Side-chain changes in a minibinder against a DUF1659 protein

The starting design was a helical minibinder of 90 residues, modeled against a DUF1659 domain-containing protein from Carnobacteriaceae.

Starting design: NNKLNKKEEKVFDKFAKEVMKDNEKEGKKLAKELGVSKKKIERILNLFRNFFKIVKKLAPYLVISEEFQKSFKKELMDIFRDKVRRAAAQ

Target: MNKIWSASKVDVFLEDVENEKLVRRSFAGAHQSLSEEQVTAFTQALDSVTDLPVSHTLVIEEYRYSL

The binder's second helix laid Phe48, Phe51, Ile54 and Leu58 along a target helix bearing Ala41, Ala45, Leu46 and Val49. Binder Leu62, in the third helix, met target Leu34 and Phe42. The fourth helix followed a target strand and the loop after it, with binder Phe68 and Phe72 both against target Phe27 and Phe42. Farther along, binder Glu75 and Asp82 formed salt bridges with target Arg25, as did binder Lys83 and Arg86 with target Asp51.

All structures and effects on binding described here were computed, and none was tested by experiment. Each step made one mutation in the baseline, meaning the best design up to that point.

1. Tyrosine in place of Leu58 left predicted affinity about the same. Both side chains rested on target Ala41 from the binder's second helix. New contacts appeared elsewhere, from binder Asn2 to target Gln38 and binder Tyr61 to target His31, but brought no clear gain, and leucine stayed.

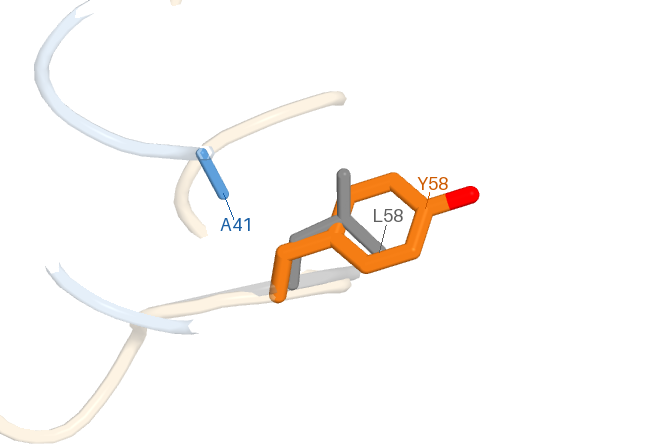
Tyrosine in place of Leu58 beside target Ala41, with the old side chain in gray, the new one in orange and the target in blue. Here and below, any dashes link polar atoms that lie close in one sampled model; the discussion ignores those that don't recur across predictions.

2. Asparagine in place of Arg86 was computed to be neutral. In the fourth helix, a hydrogen bond to target Asp51 replaced the salt bridge, suggesting that this position did not need a positive charge.

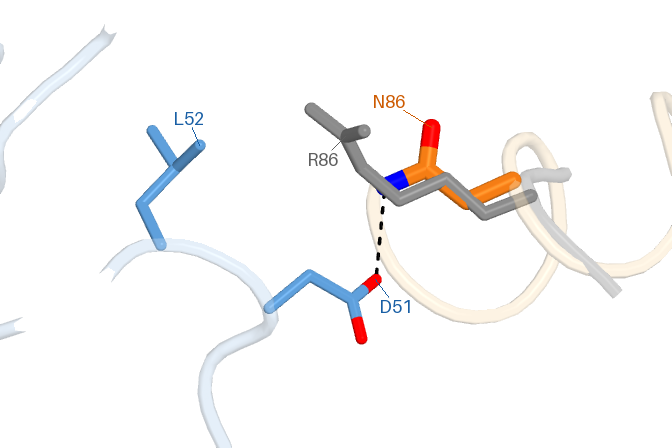
Asparagine in place of Arg86, with target Asp51 and Leu52.

3. With methionine in place of Leu58, the design came out level with the baseline in the prediction. The flexible, unbranched side chain covered target Ala41 as leucine had.

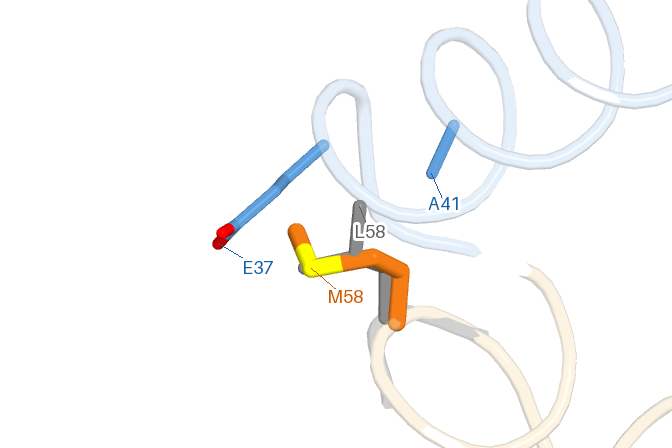
Methionine in place of Leu58, with target Glu37 and Ala41.

4. Valine in place of Leu58 made little difference to predicted affinity. Even this shorter residue reached target Ala41, whose methyl group apparently accepted partners of quite different sizes.

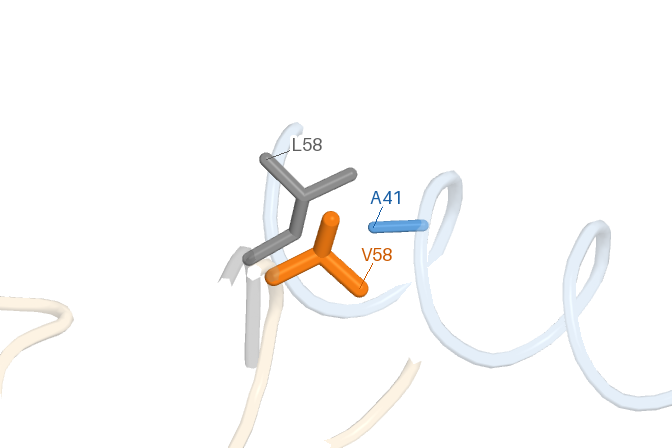
Valine in place of Leu58, with target Ala41.

5. Aspartate in place of Glu75 came out behind in the prediction. One methylene shorter, it kept the salt bridge to target Arg25 and the contact with Phe27 but no longer lay against the arginine. Binder Ser71 also lost touch with target Phe27, and binder Ile79 with target Arg25 and Leu46. Since the charge was unchanged, reach probably mattered in this part of the fourth helix.

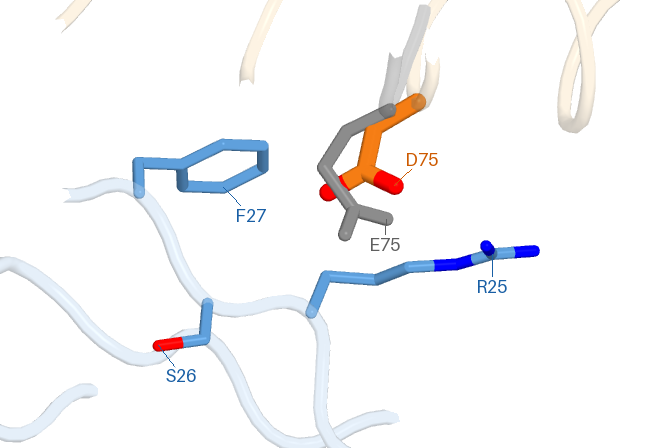
Aspartate in place of Glu75, with target Arg25, Ser26 and Phe27.

6. For alanine in place of Ser65, predicted affinity held steady. This loop residue gave up its hydrogen bond to the backbone of target Gly29, and binder Glu67 lost contact with the same glycine. The bond may have been worth little more than the bonds to water that could replace it.

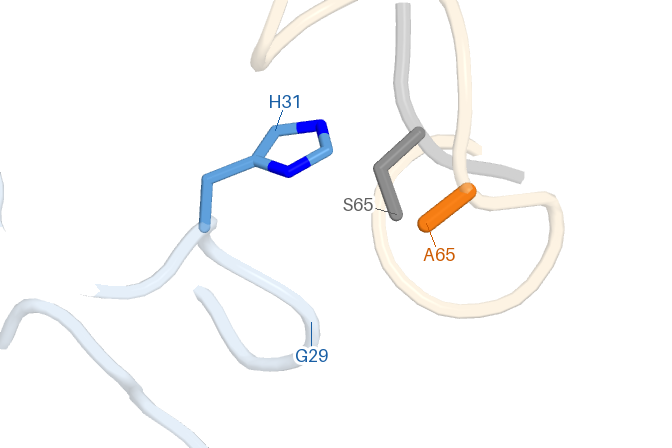
Alanine in place of Ser65, with target Gly29 and His31.

7. Glutamate in place of Asp78 had no clear computed effect. From the fourth helix, either acid only grazed target Arg25, so the extra length added no firm interaction.

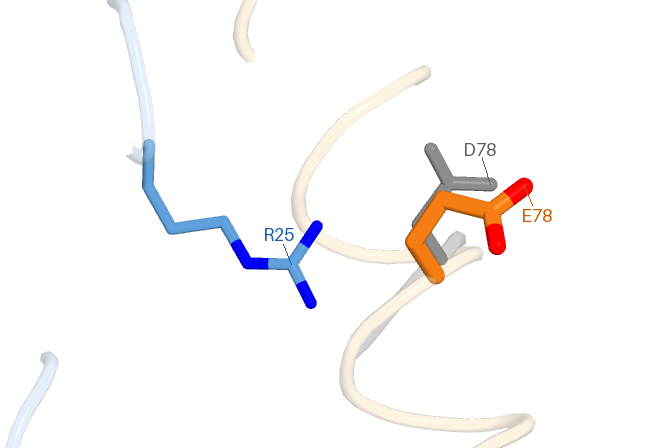
Glutamate in place of Asp78, with target Arg25.

8. Tyrosine in place of Phe51 roughly matched the baseline in the prediction. The ring still sat on target Ala45, Leu46 and Val49, and the added hydroxyl seemed to be tolerated without contributing.

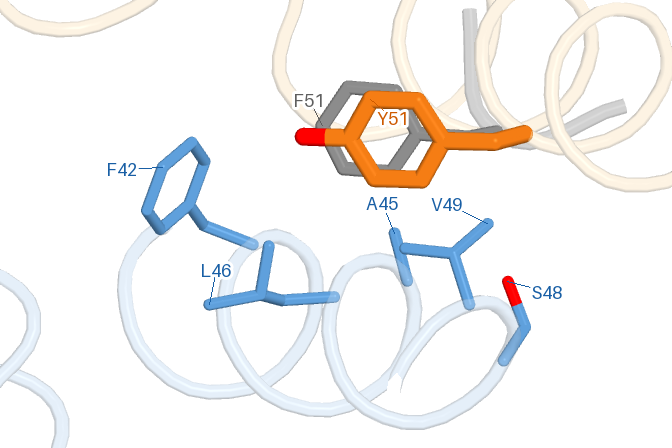
Tyrosine in place of Phe51, with target Phe42, Ala45, Leu46, Ser48 and Val49.

9. With threonine in place of Phe48, predicted affinity decreased. The phenyl ring had covered target Val49 from the second helix, whereas threonine scarcely reached it, and binder Lys83 lost its contact with that valine too. A small polar side chain probably left this hydrophobic spot poorly buried. The starting design remained the baseline.

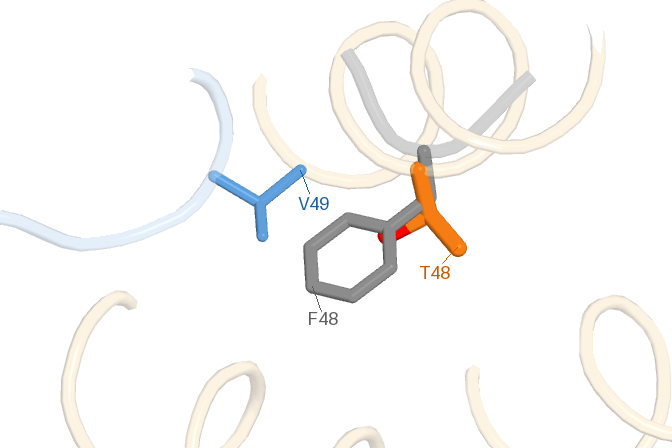
Threonine in place of Phe48, with target Val49.

10. Glycine in place of Phe68 was computed to be favorable and was carried forward. The ring, early in the fourth helix, had touched target Phe27, Gly29, Ala30 and Phe42, while glycine merely brushed Ala28 and Gly29. Elsewhere, binder Phe51 gained contact with target Phe42 and binder Asn2 hydrogen-bonded to target Gln38, although binder Leu62 left target Leu34.

The local contacts did not explain the gain, and glycine usually destabilizes a helix. One possibility is that the ring had crowded the interface and its removal let neighboring residues settle.

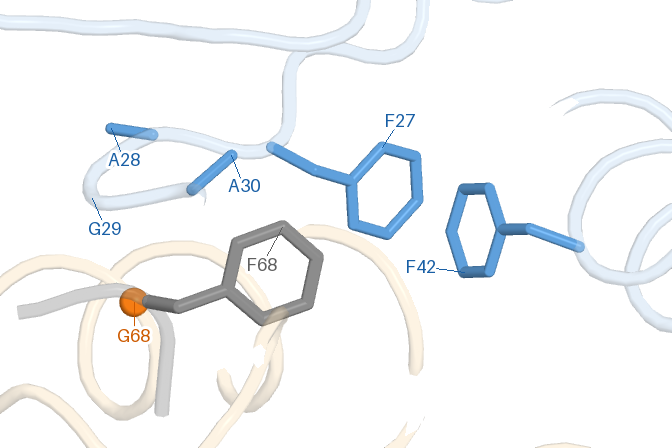
Glycine in place of Phe68, with target Phe27, Ala28, Gly29, Ala30 and Phe42.

11. Leucine in place of Asn23 came out even with the new baseline in the prediction. Neither residue made lasting contact with the target from the first helix. The salt bridge between binder Asp82 and target Arg25 disappeared at no evident cost.

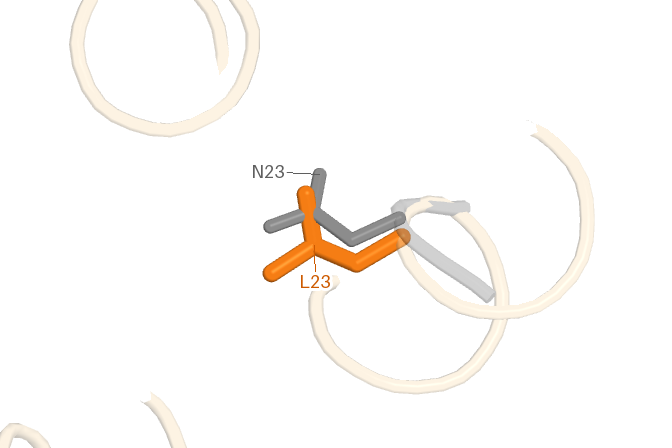
Leucine in place of Asn23, with no target residue near enough to be drawn.

12. Tryptophan in place of Ser71 was computed to be unfavorable. Serine had touched target Phe27 and Ala28 and hydrogen-bonded to the backbone of Ala28. The indole spread across Ser26 as well but lost that bond. A small hydroxyl group seemed to suit the target strand better than a broad ring did.

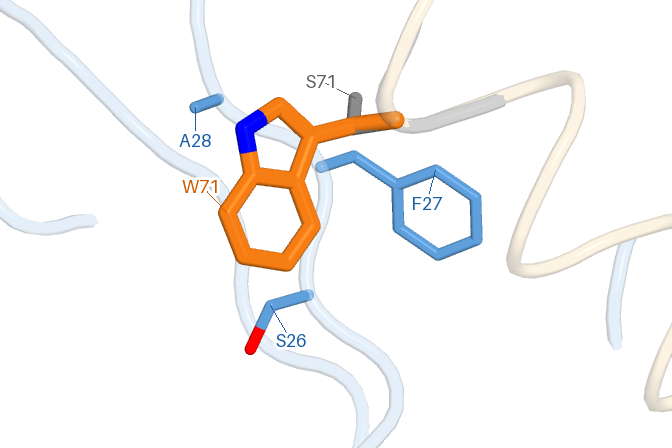
Tryptophan in place of Ser71, with target Ser26, Phe27 and Ala28.

13. Aspartate in place of Glu75, this time alongside Gly68, caused a large decrease in predicted affinity. In this baseline the glutamate also hydrogen-bonded to the backbone of target Ser26. Aspartate kept the salt bridge but lost both that bond and the close fit against target Arg25.

Binder Ser71 picked up a bond to the Ser26 backbone, yet parted from target Phe27, as did binder Phe51 from target Phe42 and binder Ile79 from target Arg25. The penalty may have exceeded that of step 5 because the glutamate now did more.

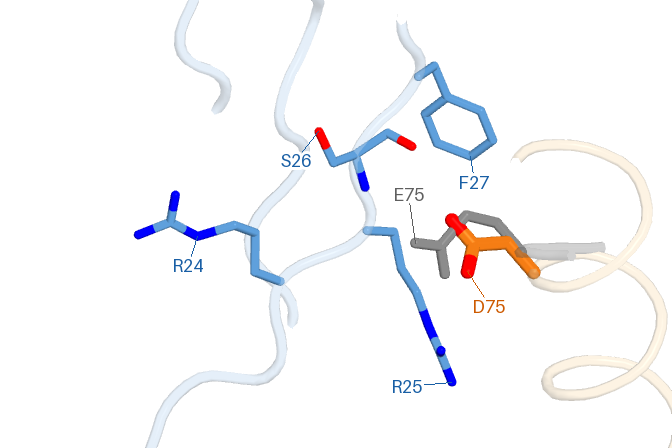
Aspartate in place of Glu75, with target Arg24, Arg25, Ser26 and Phe27.

14. Tryptophan in place of Tyr61 left the prediction essentially unchanged. Either aromatic side chain leaned on target His31 from the third helix, and the larger one found no additional partner.

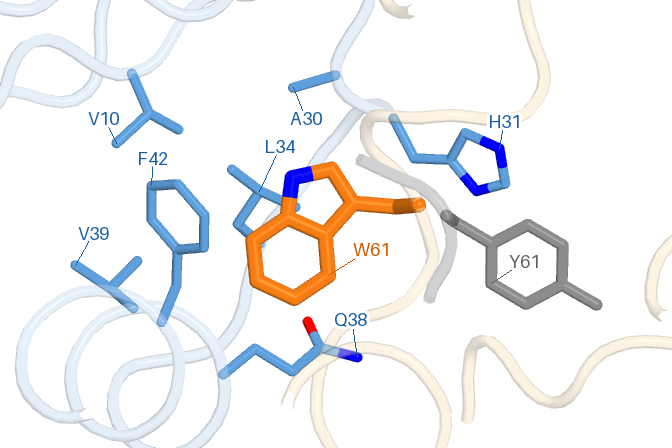
Tryptophan in place of Tyr61, with target His31 and surrounding residues including Val10, Leu34 and Phe42.

15. With alanine in place of Phe72, predicted affinity increased, and the mutation joined Gly68 in the baseline. Alanine still touched target Phe27 but no longer reached Phe42, which binder Val63 now met. Binder Leu62 traded target Ala30 for Leu34, and the backbones of binder Tyr61 and target His31 formed a hydrogen bond. A salt bridge that binder Asp78 had by then made with target Arg25 was lost.

Removing the ring plausibly let the third helix fit more closely against the target. Alanine's strong preference for helices may also have helped.

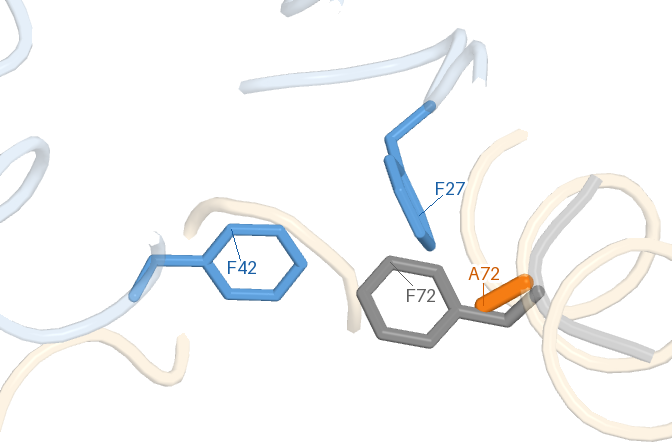
Alanine in place of Phe72, with target Phe27 and Phe42.

16. Leucine in place of Arg86 was computed to be neither favorable nor unfavorable. In this baseline the arginine lay against target Asp51 and Leu52 without a salt bridge. Leucine kept only the Asp51 contact, while binder Ala59 gained one with target Phe42. As in step 2, the charge appeared dispensable.

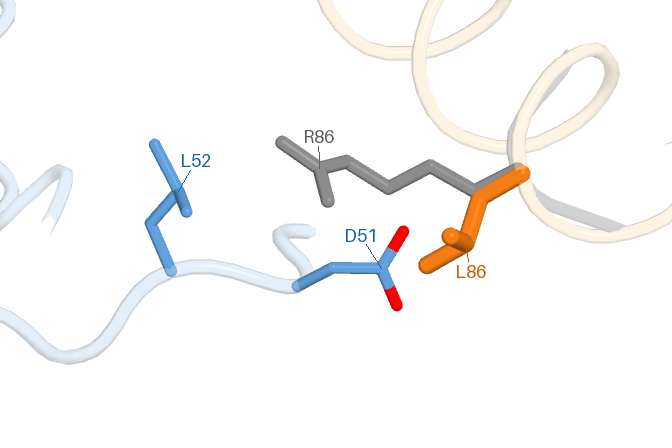
Leucine in place of Arg86, with target Asp51 and Leu52.

17. Methionine in place of Glu75 fell behind the baseline in the prediction. It was long enough to lie against target Arg25 and Phe27, but it could form no salt bridge and lost the contact with Ser26. Together with the aspartate results, this suggested that the position needed both length and negative charge.

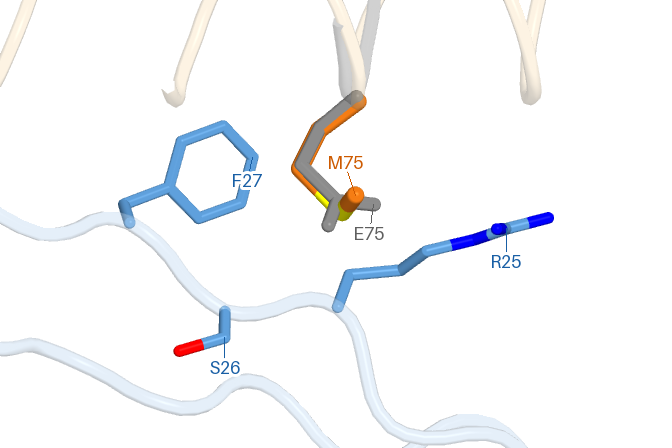
Methionine in place of Glu75, with target Arg25, Ser26 and Phe27.

18. Asparagine in place of Ser71 decreased predicted affinity. Serine now hydrogen-bonded to the backbone of both target Ser26 and Ala28, and asparagine kept only the bond to Ser26. Binder Val63, Glu67 and Glu75 lost contact with target Phe42, Ala28 and Ser26, respectively, although binder Ala59 reached Phe42. Like tryptophan, asparagine was larger than serine and gave up the Ala28 bond, a likely shared cause of the decrease.

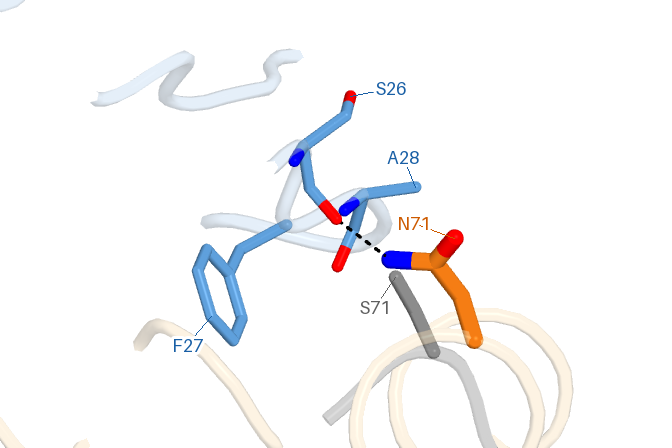
Asparagine in place of Ser71, with target Ser26, Phe27 and Ala28.

The best design overall was that of step 15, with glycine in place of Phe68 and alanine in place of Phe72. It came out far ahead of the start in the prediction, and its interface was modeled with confidence.

Final design: NNKLNKKEEKVFDKFAKEVMKDNEKEGKKLAKELGVSKKKIERILNLFRNFFKIVKKLAPYLVISEEGQKSAKKELMDIFRDKVRRAAAQ

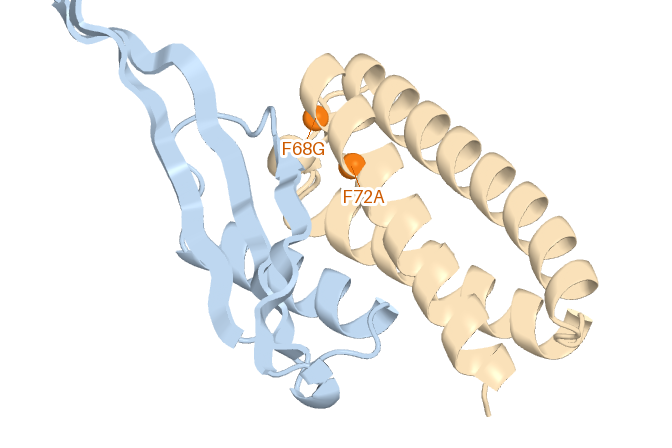
The whole final complex, with the target in pale blue, the binder in pale orange and the side chains that differ from the start as orange spheres.

Along the target helix, the predictions favored hydrophobic cover. Binder Phe48, Phe51 and Ile79 surrounded target Val49, while binder Phe51, Val55, Leu62 and Val63 gathered around target Phe42. Of these, only positions 48 and 51 were varied: the first preferred phenylalanine to threonine, and the second accepted phenylalanine or tyrosine. Binder positions 23, 58, 61, 65, 78 and 86 were indifferent to the mutations tried.

Along the target strand, the predictions favored small residues at binder positions 68 and 72, serine at 71 to bond with the target backbone, and glutamate at 75 to both lie against and pair with target Arg25. They argued against phenylalanine at 68 and 72 despite its wider contacts, against larger side chains at 71, and against shortening the acid at 75 or removing its charge.